Student: The target is the minor capsid protein from Lactobacillaceae.

Target sequence: MAVKVTYGGRFPDDLISKARIERANYDLANQVMSDMDQFVPYKNGPLSQSAHIAANGKTIIYTPPYAKAQFYGFINGHRIRNYTRTEHPKATRRWDLRAKSLYLSSWQKLTADLILRGGPHGS

Starting binder: PPHIDINQRFGGIFKPDGSPVTPEEYIEALYKLLESMDLSKEERKRIRDMFGELGINIEFEDDQ

Predicted starting complex, target first:
């Protein structure tokens, strides 16, 4: 669907304030991190529990040294085949892509809400 | 360790480095977001009315 957006006169500057943008980044990142968690491999919890938002407010980081192997599904050139699924039945590699396939629309709606709510009546 | 950037992977409207957004950047991000959404006629009207109160004009392709 094609959309055209223009404005006349002065732009409503509170829509682009630093504080508003930082809050929106952080809120979106938190929602994404939460939605991904069910797909993160969970044996005793360190990988899931390491999830945090970087200082830039919009990058999600998993810190254990084995996180990269779990995320890509390889260790030393071998495919990881046996993810523990007792706590997270949907655990998988590329948990970012798995969550995206299910929640992208909701993340887009949240983004729209965050950019709309800063107006006089957008809360 | 995996680094997952929400702007790169999820189509967010925020700048990767968190720097200030200009009005033109906001407008571009807004139209891209609205184009990506599956909006009902009622939702389009609400969005158009809400932004119109702020002086931002939104035209959807079927407004004709």
């Amino acid at each position: 669907m094609a959309v055209k957006v223009t404005y006349g006169g002065r732009f409503p500057d509170d829509l682009i304030s630093k504080a508003r943008i930082e809050r929106a980044n952080y809120d979106l990142a938190n929602q994404v991190m939460s939605d991904m968690d069910q797909f993160v491999p969970y044996k005793n919890g360190p990988l899931s529990q390491s999830a945090h938002i970087a200082a830039n407010g919009k990058t999600i980081i998993y810190t254990p040294p084995y996180a990269k192997a779990q995320f890509y599904g390889f260790i030393n050139g071998h495919r990881i085949r046996n993810y523990t699924r007792t706590e997270h039945p949907k655990a998988t590699r590329r948990w970012d892509l798995r969550a995206k396939s299910l929640y992208l629309s909701s993340w887009q709606k949240l983004t729209a809400d965050l950019i709309l709510r800063g107006g006089p009546h957008g809360s | 360790p995996p680094h997952i950037d929400i702007n790169q992977r999820f189509g967010g409207i925020f700048k990767p480095d968190g720097s200030p957004v200009t009005p033109e950047e906001y407008i571009e991000a807004l139209y891209k977001l609205l184009e990506s959404m599956d909006l009902s006629k009622e939702e389009r009207k609400r969005i158009r009315d809400m932004f119109g109160e702020l002086g931002i004009n939104i035209e959807f392709e079927d407004d004709q």

All structures here are modeled, and the effects on binding are estimates that no experiment has tested.

How does the first mutant fare, with p.Ile6Gly and p.Gly55Trp in the binder's loops?

Tutor: It is predicted to bind more weakly than the start, which remains the current lead. Binder Ile6 nestles against target Asn25, Leu28, Ala29, Val32 and Lys58, while binder Gly55 makes a backbone hydrogen bond with target Gly8. The mutant has no reliable bound structure, so either the lost side chain or the added bulk could be responsible.

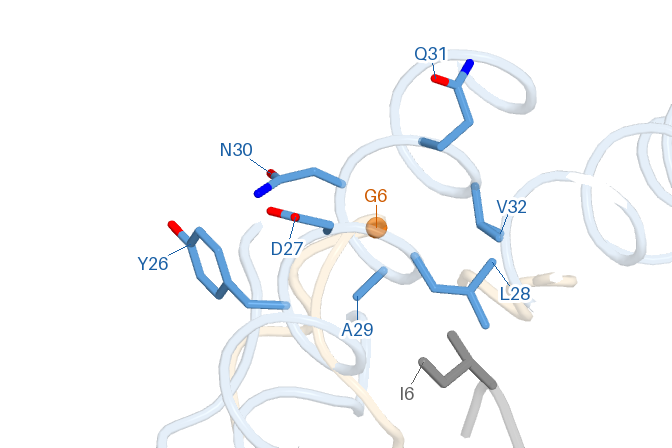
The p.Ile6Gly mutant laid onto the earlier pose near target Leu28, Ala29 and Val32, with the old side chain gray, the new residue orange and the target's residues blue. Each close-up shows one of several predicted models, with close polar atoms joined by dashes; the text counts only contacts that most of the models share.

Student: What about p.Ile58Ser, in the binder's second strand?

Tutor: That is predicted to be damaging, and it is dropped. Binder Ile58 rests against target Val5, where strands of the two proteins pair. The mutant's placement is uncertain, but a small polar serine probably covers that valine poorly.

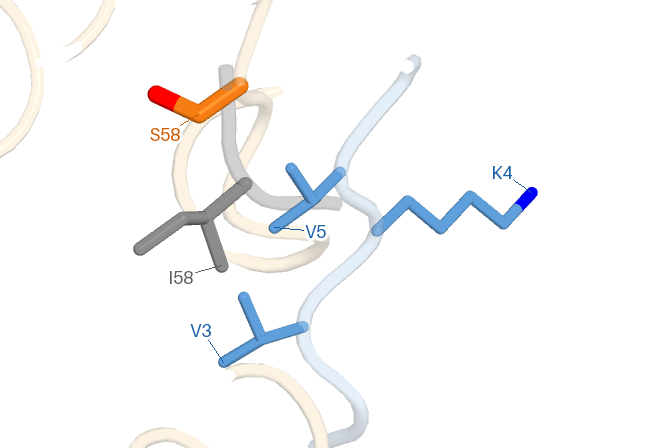
The p.Ile58Ser substitution beside target Val3, Lys4 and Val5.

Student: And p.Val21Pro in a loop, with p.Met50Phe in the second helix?

Tutor: This pair comes out ahead in the prediction and becomes the current lead. Proline keeps valine's contacts with target Ile16 and Ile21. Phenylalanine retains methionine's contact with target Leu116 and also reaches Leu15. Broader hydrophobic coverage may outweigh the hydrogen bonds lost elsewhere, though neither substitution can be credited alone.

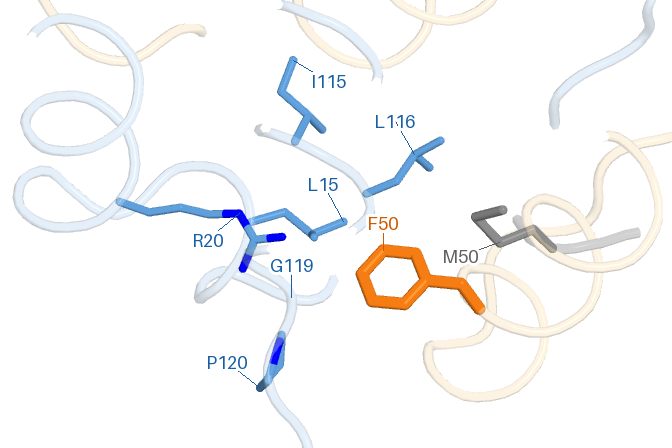
The p.Met50Phe substitution near target Leu15, Ile115 and Leu116.

Student: What does p.Phe10Leu do in the loop after the first strand?

Tutor: It is predicted to weaken binding, so phenylalanine stays. The ring lies against target Val32, Lys100 and Trp107. Leucine may fit that surface less well, but its model is too uncertain to show how.

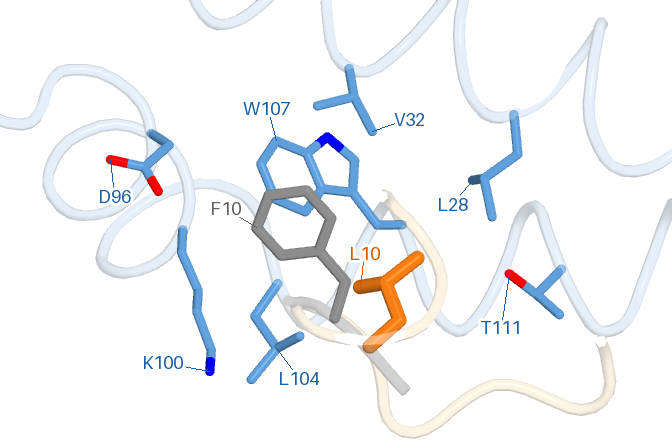
The p.Phe10Leu substitution among target Val32, Lys100 and Trp107.

Student: Next is p.Phe51Asp in the second helix, together with p.Ile58Met.

Tutor: That mutant falls far behind in the prediction and is discarded. Binder Phe51 covers target Leu15 and Leu116, and binder Ile58 meets target Val5. No dependable pose emerges. Burying a carboxylate among leucines is likely costly, although methionine may contribute too.

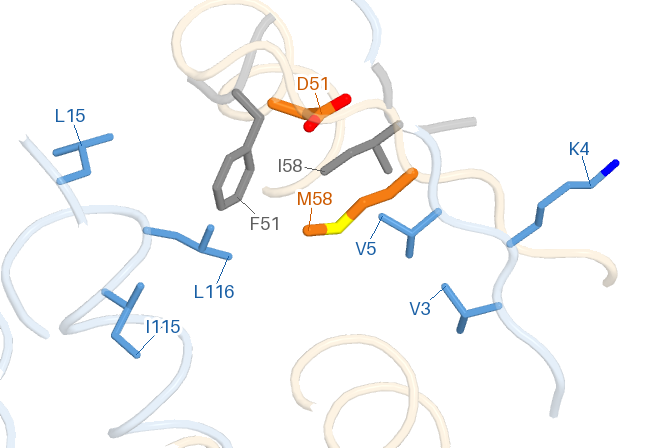
The p.Ile58Met and p.Phe51Asp substitutions with target Val5, Leu15 and Leu116.

Student: How about p.Ile13Phe in a loop and p.Leu54Val in the second helix?

Tutor: Together they are predicted to be advantageous, and both enter the current lead. Isoleucine touches target Ile115, whereas phenylalanine spans Thr111 as well. Valine keeps leucine's contact with target Pro12 but trades Leu15 for Pro120. The ring may cover the target helix better, though the two effects cannot be separated.

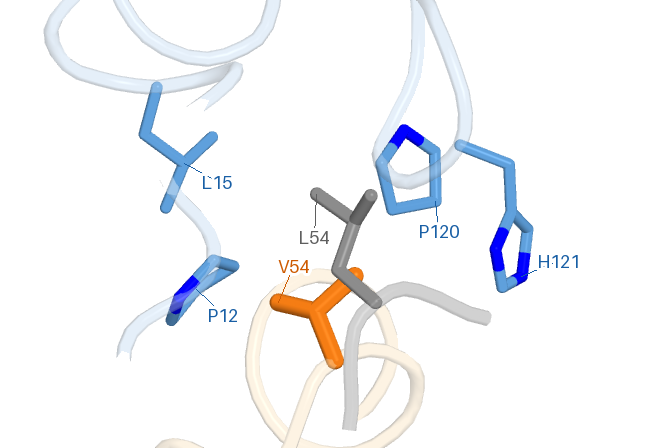
The p.Leu54Val substitution near target Pro12, Leu15 and Pro120.

Student: What happens with the loop neighbors p.Pro20Glu and p.Pro21Ile?

Tutor: They are predicted to be tolerated, without gain, so the current lead stands. Glutamate gives up proline's contact with target Lys18, and isoleucine holds target Ile16 but loses the target's Ile21. Those contacts may matter little, or a new one between binder Ile56 and target Phe11 may compensate.

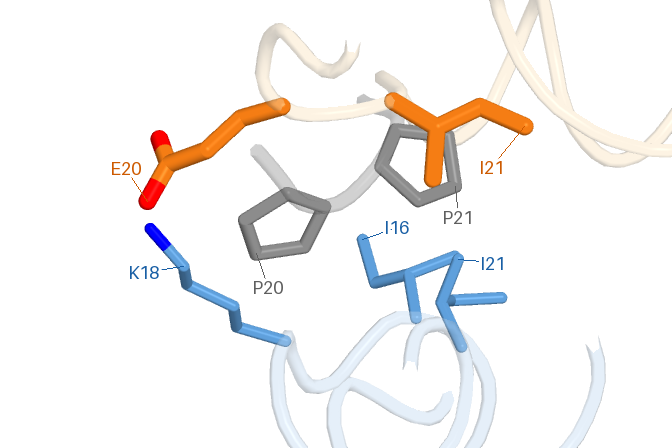
The p.Pro21Ile and p.Pro20Glu substitutions beside target Ile16, Lys18 and Ile21.

Student: And p.Pro16Gln in that loop, with p.Glu53Tyr in the second helix?

Tutor: Weaker binding is predicted, and neither is kept. Proline only grazes the target, while glutamine gains a backbone hydrogen bond to target Lys58. Tyrosine, however, loses glutamate's contact with target Pro120 and its hydrogen bond to His121. Binder Phe50 also loses contacts, suggesting a looser fit around this helix.

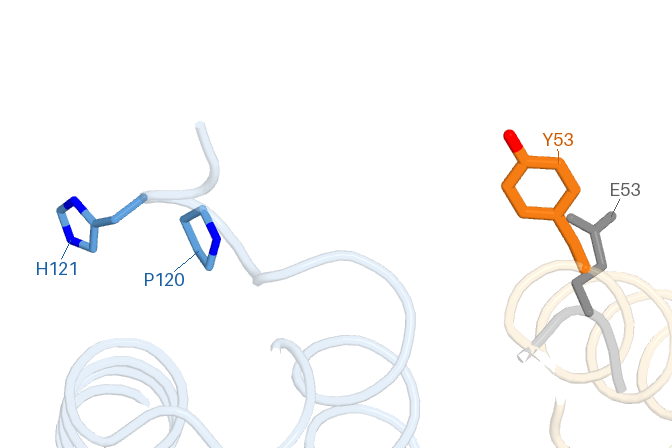
The p.Glu53Tyr substitution near target Pro120 and His121.

Student: What comes of combining p.Ile6Glu with p.Val54Met?

Tutor: The combination is predicted to be severely damaging and is set aside. In the current lead, binder Ile6 sits against target Leu28, Ala29 and Val32, and binder Val54 against target Pro12 and Pro120. The mutant cannot be placed with confidence. A charge on the nonpolar helix face is a plausible cause, but methionine may share the blame.

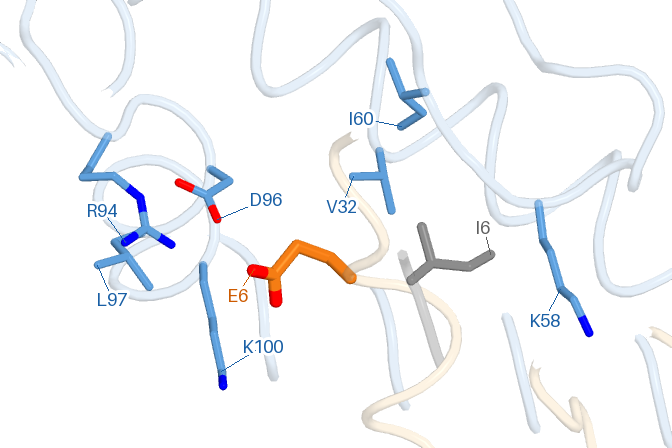
The p.Ile6Glu substitution with target Val32, Lys58 and Ile60.

Student: What about p.Phe13Trp alone?

Tutor: This mutant is predicted to bind much more weakly, so binder Phe13 stays. Tryptophan loses phenylalanine's contacts with target Thr111 and Ile115 and merely brushes Ile21. Binder Phe50 loses contacts too. Since phenylalanine is accommodated here, the larger indole may exceed the available room.

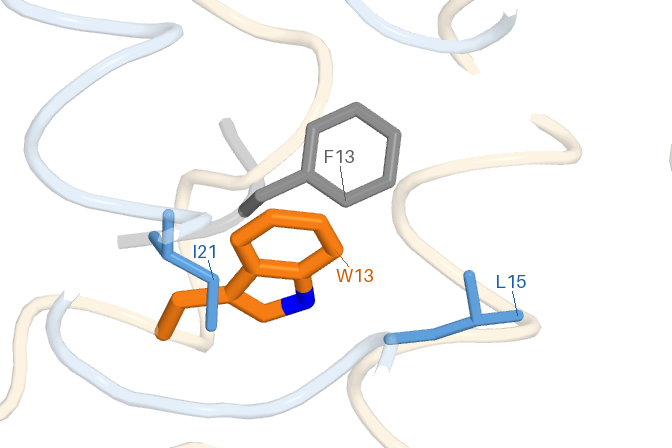
The p.Phe13Trp substitution near target Leu15 and Ile21, with the old binder laid onto the new pose.

Student: How does p.Tyr26Phe in the first helix fare alongside the reversion p.Val54Leu?

Tutor: The pair comes out behind in the prediction and is not retained. Phenylalanine keeps tyrosine's contacts with target Phe11, Leu15 and Ile16, while leucine swaps target Pro120 for Leu15. Binder Leu30 and Leu33 lose contact with target Val5 and Thr111, respectively, which may reflect a shifted helix. Either substitution could be the cause.

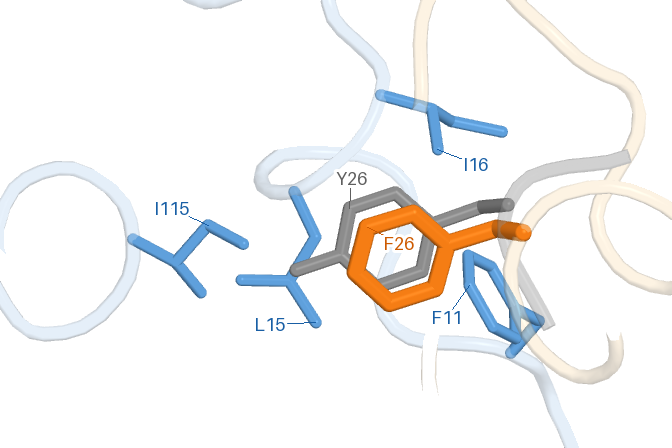
The p.Tyr26Phe substitution among target Phe11, Leu15 and Ile16.

Student: And p.Glu24Ser, also in the first helix?

Tutor: It is predicted to weaken binding, leaving the current lead unchanged. Glutamate only skims target Tyr7, and serine has no stable partner, so the local contacts explain little. Losses elsewhere, including binder Leu30 against target Val5, suggest an indirect effect.

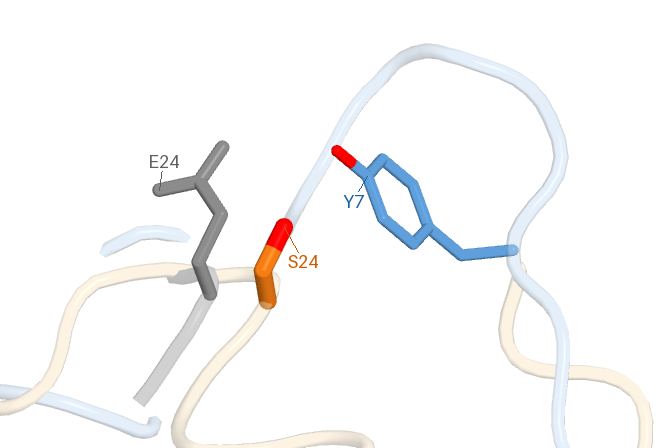
The p.Glu24Ser substitution beside target Tyr7.

Student: What does p.Phe10Ile do?

Tutor: It is predicted to strengthen binding and joins the current lead. In this background phenylalanine touches only target Trp107, whereas isoleucine also reaches Leu28. Leucine is predicted to be damaging at this position in an earlier background, so smaller size alone is an unlikely explanation. Isoleucine's branching near the backbone may suit the site.

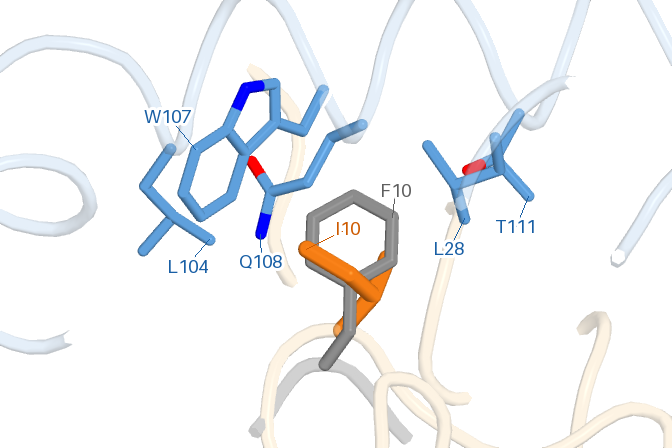
The p.Phe10Ile substitution near target Leu28, Trp107 and Thr111.

Student: Next come p.Arg9Phe, in the same loop, and p.Phe50Lys.

Tutor: This mutant is predicted to bind more tightly and becomes the current lead. Arginine forms a salt bridge with target Asp96 but sits near the like-charged Arg94. Phenylalanine instead lies against target Val32, Asp96, Lys100 and Trp107. At binder position 50, lysine gives up target Leu15, Gly119 and Pro120, keeps Leu116 and gains a salt bridge with Asp113. Better packing, less repulsion and the new charge pair could all contribute.

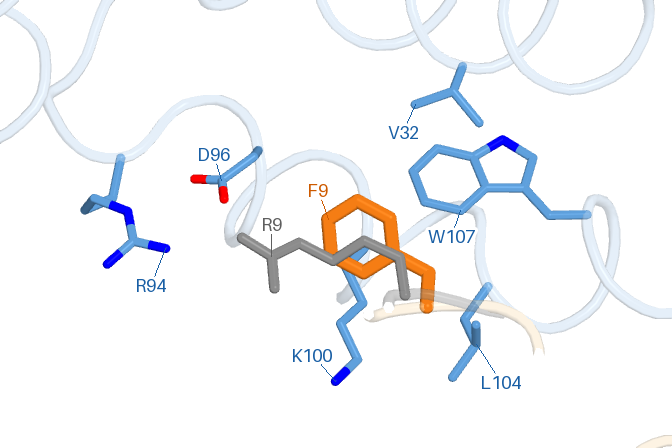
The p.Arg9Phe substitution among target Val32, Arg94, Asp96, Lys100 and Trp107.

Student: What about p.Ile6Pro, with p.Met37Leu in the loop between the helices?

Tutor: The prediction is about level, so neither is adopted. Proline keeps target Leu28, Ala29 and Val32, but loses Asn25 and Lys58, including the backbone hydrogen bond, consistent with its lack of an amide hydrogen. Leucine adds target Ser105 to methionine's contacts with Gln108 and Lys109. That gain, or the repacking of binder Phe14, may offset the losses.

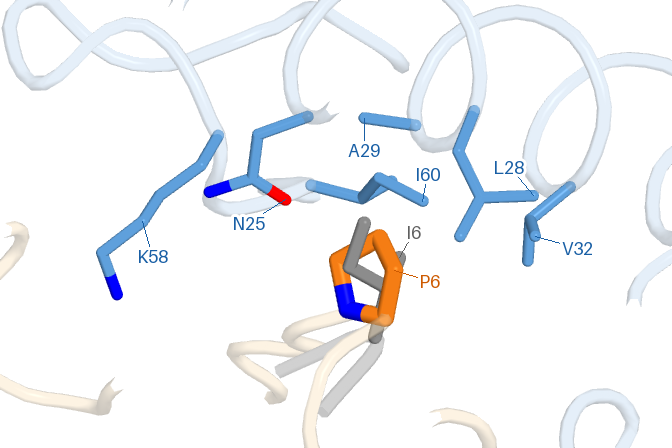
The p.Ile6Pro substitution beside target Leu28, Ala29, Val32 and Lys58.

Student: And the loop substitutions p.Phe14Leu and p.Glu61Asp?

Tutor: They are predicted to be tolerated, but do not displace the current lead. Phenylalanine touches target Ile21, Glu22, Asn25 and Lys58, of which leucine keeps only Ile21. Aspartate preserves glutamate's backbone pairing with target Ala2 and adds a hydrogen bond there, possibly balancing the reduced packing.

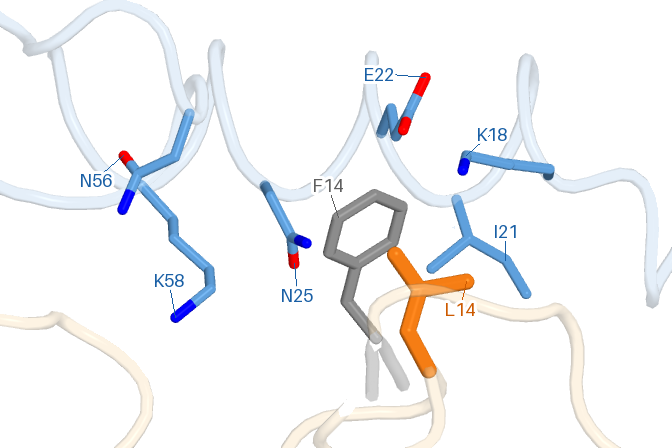
The p.Phe14Leu substitution near target Ile21, Glu22, Asn25 and Lys58.

Student: How does p.Phe14Tyr fare with p.Tyr26Leu?

Tutor: It comes out far behind in the prediction, and both are dropped. Binder Tyr14 loses phenylalanine's contact with target Glu22, while binder Leu26 still meets target Phe11, Leu15 and Ile16. Binder Val54 and Ile56 lose contacts with that same patch. Leucine may fill it less fully than a ring, but these modest changes do not explain so large a drop.

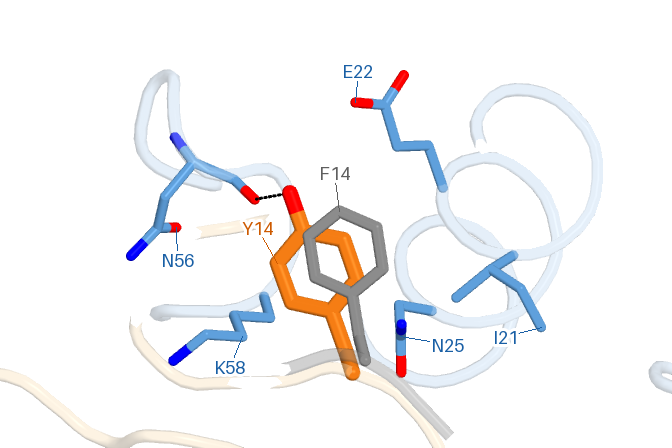
The p.Phe14Tyr substitution beside target Ile21, Asn25 and Lys58.

Student: What happens with p.Ile6Leu and p.Glu61Ala?

Tutor: They are predicted to be damaging, so the current lead holds. Leucine keeps all of isoleucine's partners, and alanine retains the backbone pairing with target Ala2. The direct contacts offer no explanation, although binder Val54 and Ile56 both lose their hold on target Leu15.

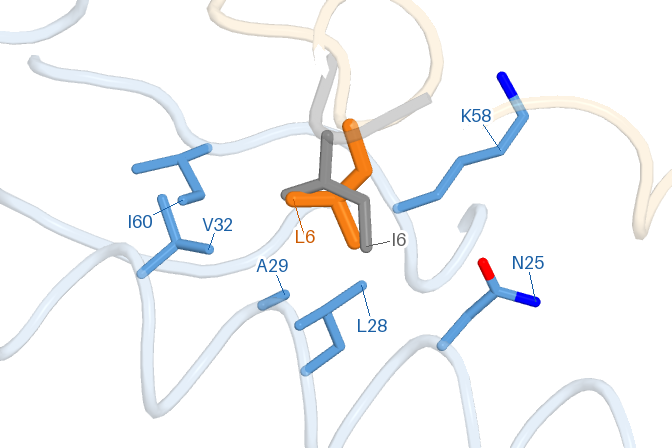
The p.Ile6Leu substitution among target Asn25, Leu28, Ala29 and Val32.

Student: And p.Ile6Gln with p.Pro20His?

Tutor: This mutant is predicted to bind more weakly and is not kept. Glutamine gains hydrogen bonds to target Asn25, but loses isoleucine's contact with Val32 and its backbone bond to Lys58. Histidine touches target Lys18 just as proline does. The new polar bonds may not repay those losses, though histidine's share is unknown.

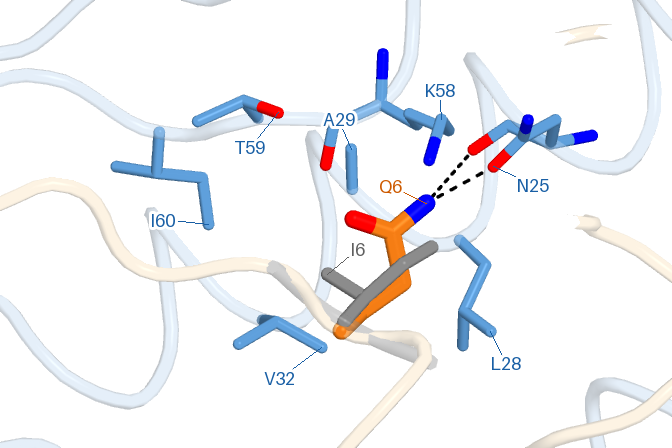
The p.Ile6Gln substitution near target Asn25, Val32 and Lys58.

Student: Which design is best overall?

Tutor: The current lead, which comes out far ahead of the start in the prediction and has a confidently modeled interface. Relative to the start, it carries p.Arg9Phe, p.Phe10Ile, p.Ile13Phe, p.Val21Pro, p.Met50Lys and p.Leu54Val.

Final binder: PPHIDINQFIGGFFKPDGSPPTPEEYIEALYKLLESMDLSKEERKRIRDKFGEVGINIEFEDDQ

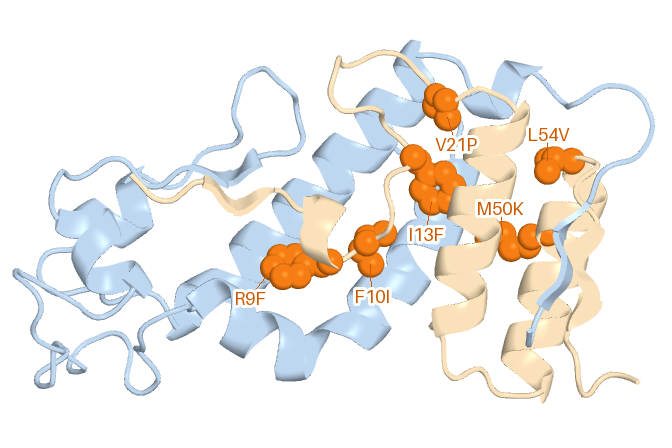
The whole final complex, with the target pale blue, the binder pale orange and side chains that differ from the start as orange spheres.

Student: So what does this target want from a binder?

Tutor: The predictions favor well-fitted nonpolar side chains against the target's helices. Binder Ile6, Phe9 and Ile10 cover the surface around target Leu28, Val32 and Trp107, and binder Phe13 covers target Thr111 and Ile115. Binder Tyr26 lays a ring against target Phe11, Leu15 and Ile16, as binder Phe51 does against target Leu116. Backbone pairing holds both ends of the binder, with isoleucine preferred to serine at its position 58. The favored binder also has proline at 21, valine at 54 and a lysine at 50 facing target Asp113, though these, like Phe9 and Phe13, enter through paired substitutions.

The predictions argue against tryptophan at binder position 13, leucine at 10 and serine at 24. Less directly, the paired mutants warn against acidic residues at 6 or 51, glycine or glutamine at 6, and losing the ring at 26. Even among hydrophobic residues, the predicted result seems to depend on size and branching, so each side chain needs to match the shape of its site.